Biochemist: The target is a DUF6572 domain-containing protein from Gammaproteobacteria, possibly just one domain of it: MSIEQIEVIDAIGIDKETNEVVLTISDHLPWDDEHMFLLQDKLNTYLEFIESEQLNDVYPEALNRSVRINITCAYELSEFAFEFVQNVKNLGVNLTYDVLKS

The starting binder is an antibody Fv: VH: QVQLQESGPGLVAPSQSLSITCTVSGFPFPLYIMNWVRQPPGKGLEWLGMILLLDRTFYNSALKSRLSISKDNSKSQVFLKMNSLHTDDTARYYCARLSGFALDYWGQGTTVTVSS VL: DIVLTQSPASLSASVGETVTITCRASGNVRNRVAWYQQKQGKSPQLLVYYASKLADGVPSRFSGSGSGTQYSLKINSLQPDDFGSYYCQHSYSVPPTFGGGTKLEIK

Where do they meet?

Structural biologist: Mainly on target helices carrying F37, Q40, D41, N44, E48 and a hydrophobic patch around F84 and L91, plus a loop spanning E4 to E7. All structures and binding effects here are computed, not measured. Numbering is sequential along each chain; antibody residues are marked VH or VL, and unmarked ones are the target's.

Biochemist: Rate VL V94L: helps, hurts, or neutral?

Structural biologist: It helps, in the prediction. This CDR-L3 valine has no steady target contact, whereas leucine rests against E34 and makes a backbone hydrogen bond to it. The extra reach may be useful, and the substitution is kept.

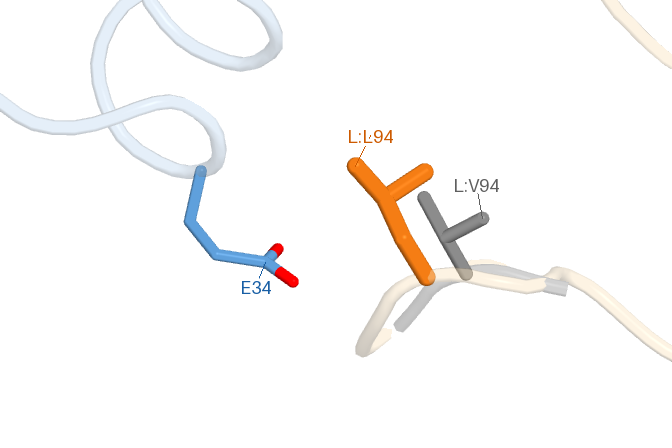
VL V94L beside E34, with the old side chain gray, the new one orange and target residues blue. Throughout, dashed lines are the polar contacts of just the one model drawn; the text counts only contacts that most of the models share.

Biochemist: Could VH L53N/R97K with VL Y50H weaken the predicted interaction?

Structural biologist: Yes, it likely does, and the mutant is dropped. In CDR-H2, VH N53 trades packing against N87 for a hydrogen bond, still contacting Q40 and F84. VL H50 touches E7 as tyrosine does. In CDR-H3, VH K97 loses arginine's salt bridge to E48, a plausible cost, though no substitution is isolated.

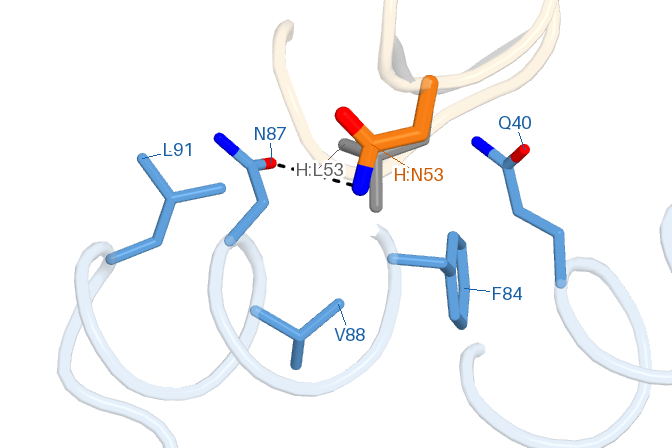
VH L53N with Q40, F84 and N87.

Biochemist: If VH S99L were built, would it be expected to beat the best design so far?

Structural biologist: Most likely, and by a wide margin. The CDR-H3 serine hydrogen-bonds to E48; leucine instead lies against N44 and E48. Even polar residues offer surface to pack against, and covering it seems worth more than one hydrogen bond. This carries forward.

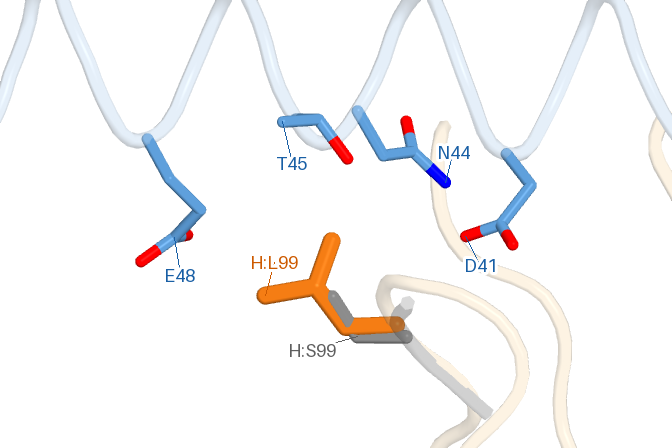
VH S99L with D41, N44, T45 and E48.

Biochemist: How would you characterise the impact of VH L52M on the bound state?

Structural biologist: Its predicted stability is essentially unaltered. Methionine keeps this CDR-H2 position's contacts with F37 and Q40 and adds M36. Either hydrophobic side chain apparently serves, so leucine stays.

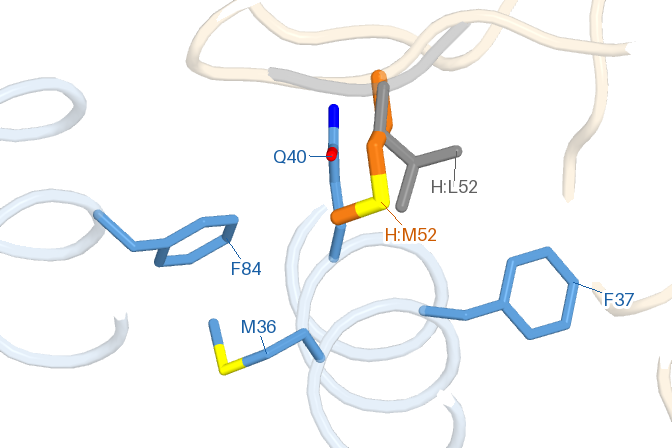
VH L52M with M36, F37 and Q40.

Biochemist: How do you rate VL R32Y?

Structural biologist: Neutral, as modelled. The CDR-L1 arginine hydrogen-bonds to the E4 backbone. Tyrosine keeps that bond, packs against I6 and bonds to the I6 backbone and E7, while VL Y50 also gains a bond to E7. The contacts don't explain why this brings no benefit. Arginine stays.

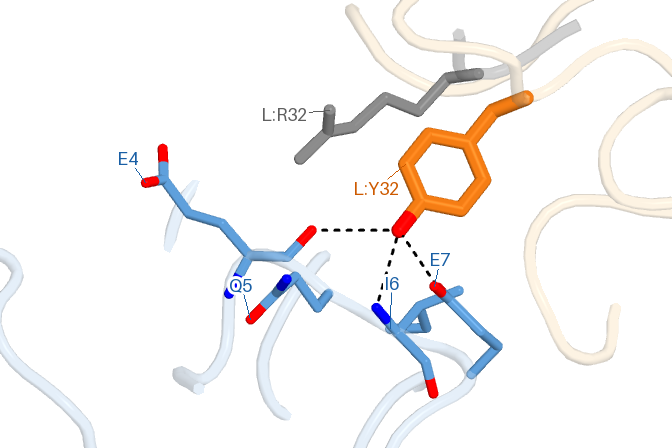
VL R32Y with E4, Q5, I6 and E7.

Biochemist: Could VH F58Y with VL Y50R/S91R loosen the complex?

Structural biologist: Yes, that is the prediction, so it is set aside. VL R50 adds a salt bridge to E7, but VH Y58 gives up most of phenylalanine's contact with D33, and VL R91, like serine, only grazes F37. VL R32 also loses its bond to E4, and VL L94 its packing against E34. These losses may outweigh the new charge pair.

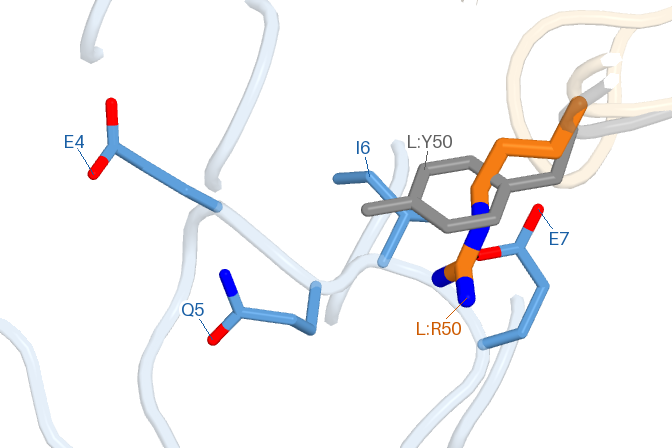
VL Y50R with E4, Q5, I6 and E7.

Biochemist: Would a VL Y92F mutant outdo the best design so far?

Structural biologist: Probably not; they are predicted to be even. Both rings only brush E34 from CDR-L3, so the hydroxyl seems to contribute little. Tyrosine remains.

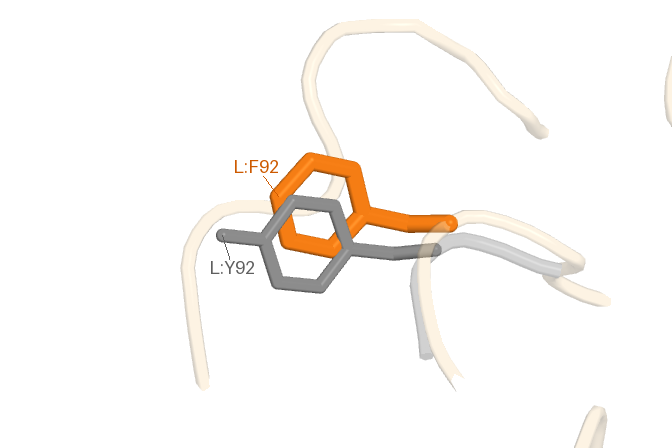
VL Y92F, with no target residue close enough to be drawn.

Biochemist: What does VL L94R do to the bound state?

Structural biologist: It is computed to be about as stable. Arginine forms a salt bridge with E34 but gives up leucine's backbone bond to E34 and its packing against E34 and F37. The exchange looks even, and leucine is retained.

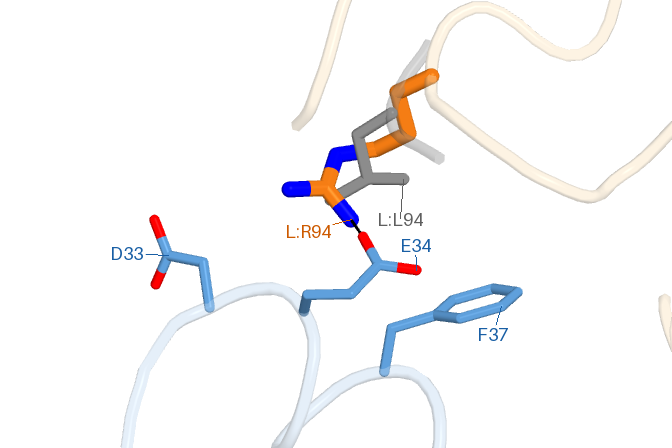
VL L94R with D33, E34 and F37.

Biochemist: Rate VH P28S/G100A with VL P95S.

Structural biologist: It is predicted to help, and all three carry forward. VH A100, in CDR-H3, keeps glycine's backbone bond to D41 and adds a methyl against I6. Neither VH 28 nor VL 95 holds a steady contact before or after, though replacing prolines could reshape their loops. Elsewhere, VL L94 gains D33 and VL R32 loses its bond to E4. The methyl is an appealing explanation, but the credit belongs to the set.

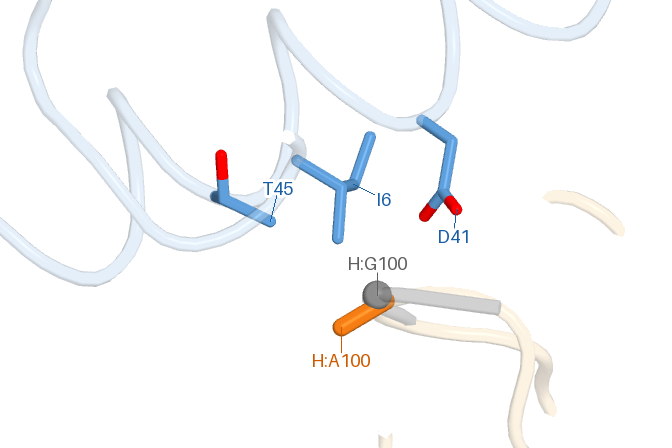
VH G100A with I6, D41 and T45.

Biochemist: Might VH Y32I/I33R with VL Y50F weaken predicted binding?

Structural biologist: Yes, it likely weakens it greatly, and it is discarded. The mutant cannot be placed reliably on the target, so its contacts are unknown. Beforehand, in CDR-H1, VH Y32 touches N44 and hydrogen-bonds to E48, and VH I33 sits against F37 and Q40; VL Y50 covers I6 and E7. Losing that bond or forcing a charge against F37 could be responsible.

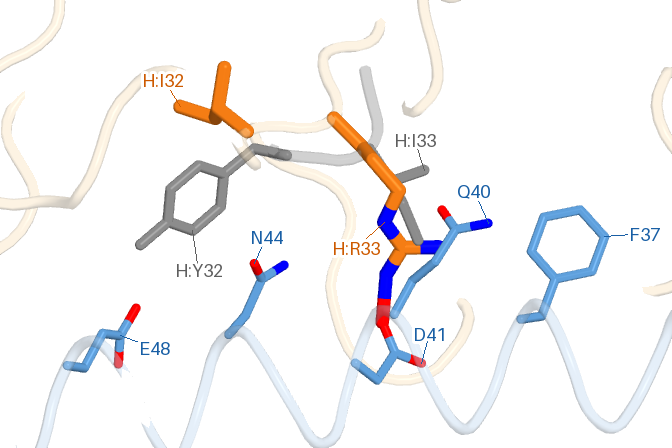
VH Y32I/I33R with F37, Q40, D41, N44 and E48.

Biochemist: Would VL Y50F alone beat the best design so far?

Structural biologist: Probably not; expect a tie. Phenylalanine covers I6 and E7 from CDR-L2 just as tyrosine does. Tyrosine stays, and suspicion for the previous mutant shifts to its VH pair.

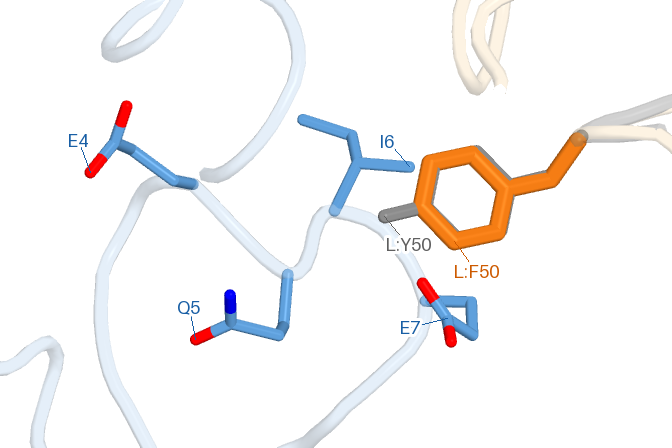
VL Y50F with E4, Q5, I6 and E7.

Biochemist: And how does VL Y50R alone affect the bound state?

Structural biologist: Predicted stability hardly moves. Arginine gains a salt bridge to E7, but both it and VH A100 lose touch with I6. Charge pairing seems to offset the lost packing and no more, so it isn't adopted.

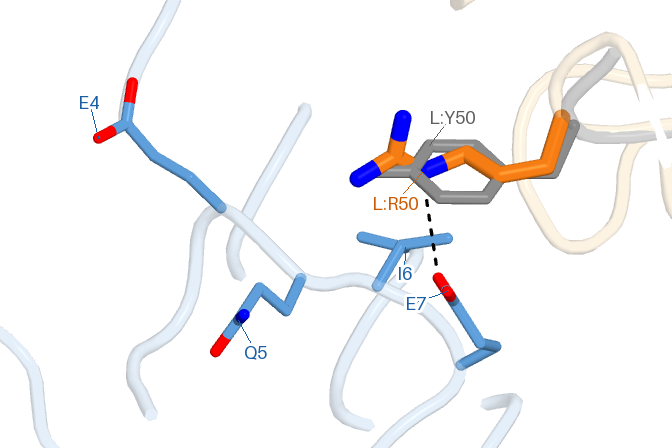
VL Y50R with E4, Q5, I6 and E7.

Biochemist: Does VH L31I help, hurt, or neither?

Structural biologist: Neither, by prediction. This CDR-H1 position keeps its backbone bonds to Q40 and N44 and its contact with V88, while exchanging L91 and V93 for L43 and L47. VH Y32 adds packing against E48, and VH L52 against Q40. The hydrophobic patch seems to accept either shape; leucine stays.

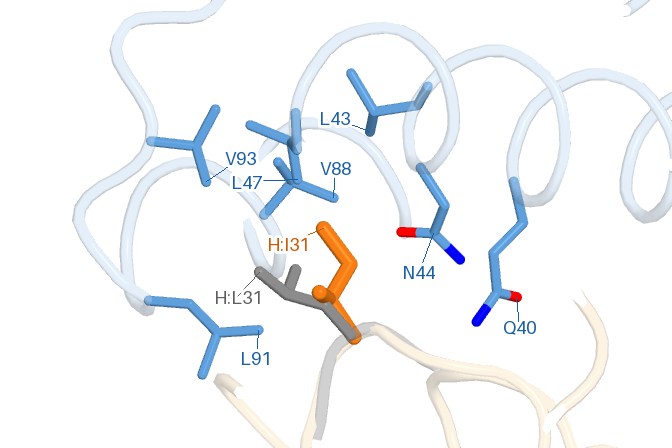
VH L31I with Q40, L43, N44, L47, V88, L91 and V93.

Biochemist: Could VH L52K weaken the modelled interaction?

Structural biologist: Yes, it likely does. Lysine touches F37 just as leucine does, so contacts alone don't explain it. Since methionine is tolerated, the probable cost is an unpaired charge in a hydrophobic spot. Leucine is kept.

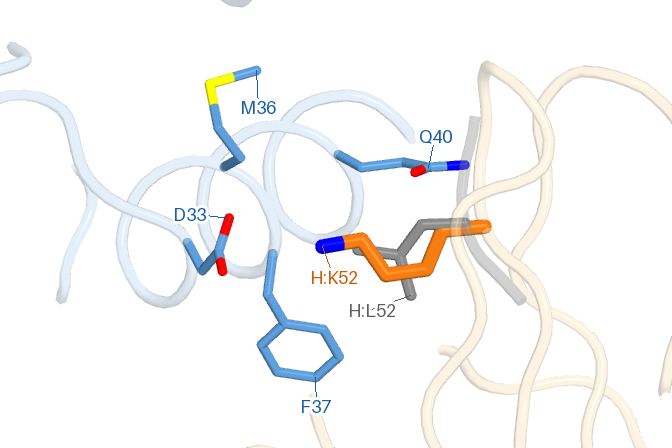
VH L52K with D33, M36, F37 and Q40.

Biochemist: Is VL S93P predicted to bind better than the best design so far?

Structural biologist: No, they are expected to be about level. In CDR-L3, proline settles against E34, which serine only skims, and VH L52 picks up Q40. However, VL R30 loses a salt bridge to E4, perhaps cancelling the gain. Serine remains.

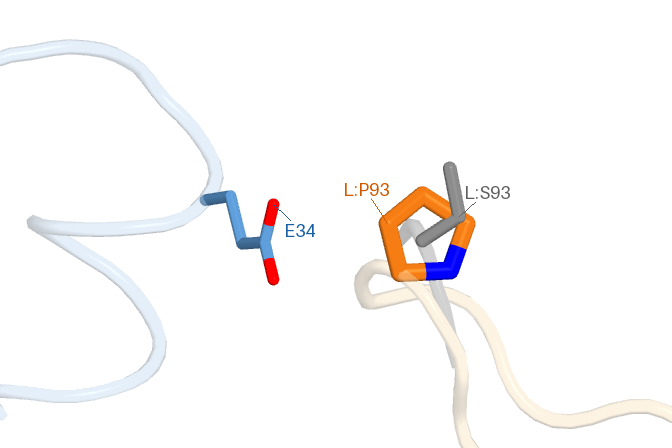
VL S93P with E34.

Biochemist: How would you characterise the impact of VL L94V?

Structural biologist: The modelled complex is about equally stable. Valine keeps F37 but loses D33 and E34, while VH L52 gains Q40. Leucine stays, though its earlier advantage apparently depends on the surrounding sequence.

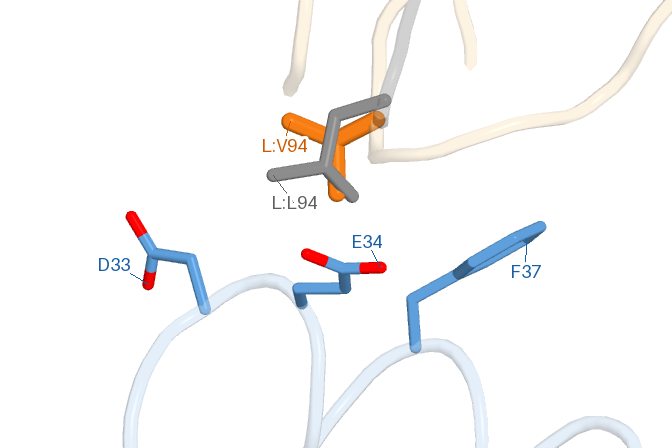
VL L94V with D33, E34 and F37.

Biochemist: Which design comes out best overall?

Structural biologist: The one carrying VH P28S/S99L/G100A and VL V94L/P95S, predicted to bind far better than the start, with a confidently modelled interface: VH: QVQLQESGPGLVAPSQSLSITCTVSGFSFPLYIMNWVRQPPGKGLEWLGMILLLDRTFYNSALKSRLSISKDNSKSQVFLKMNSLHTDDTARYYCARLLAFALDYWGQGTTVTVSS VL: DIVLTQSPASLSASVGETVTITCRASGNVRNRVAWYQQKQGKSPQLLVYYASKLADGVPSRFSGSGSGTQYSLKINSLQPDDFGSYYCQHSYSLSPTFGGGTKLEIK

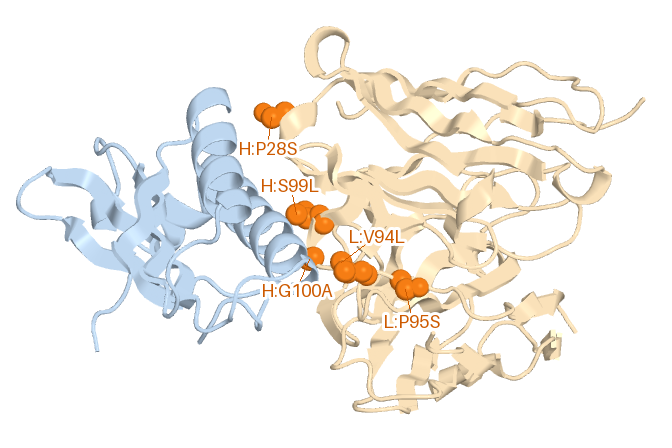
The whole final complex, with the target pale blue, the binder pale orange and side chains that differ from the start as orange spheres.

Biochemist: So what does this target want from a binder?

Structural biologist: The predictions favor hydrophobic coverage of its helices, anchored by hydrogen bonds. Leucine at VH 99, against N44, T45 and E48, gives the clearest gain. Nonpolar VH I33, M50, L52, L98 and F101 surround F37, while VH L31, L53 and L54 cover the patch from F80 to V93. The backbones of VH 31 and 53 bond to Q40, and those of VH 100 and 101 to D41. Acidic E48 pairs with VH Y32 and R97, and D33 with VH R56.

VL is more permissive: position 50 accepts an aromatic ring or arginine, and 94 accepts leucine, valine or arginine, though new salt bridges there bring no predicted gain. The predictions argue against lysine at VH 52 and, less certainly because those substitutions come in groups, against disturbing VH Y32, I33 or R97.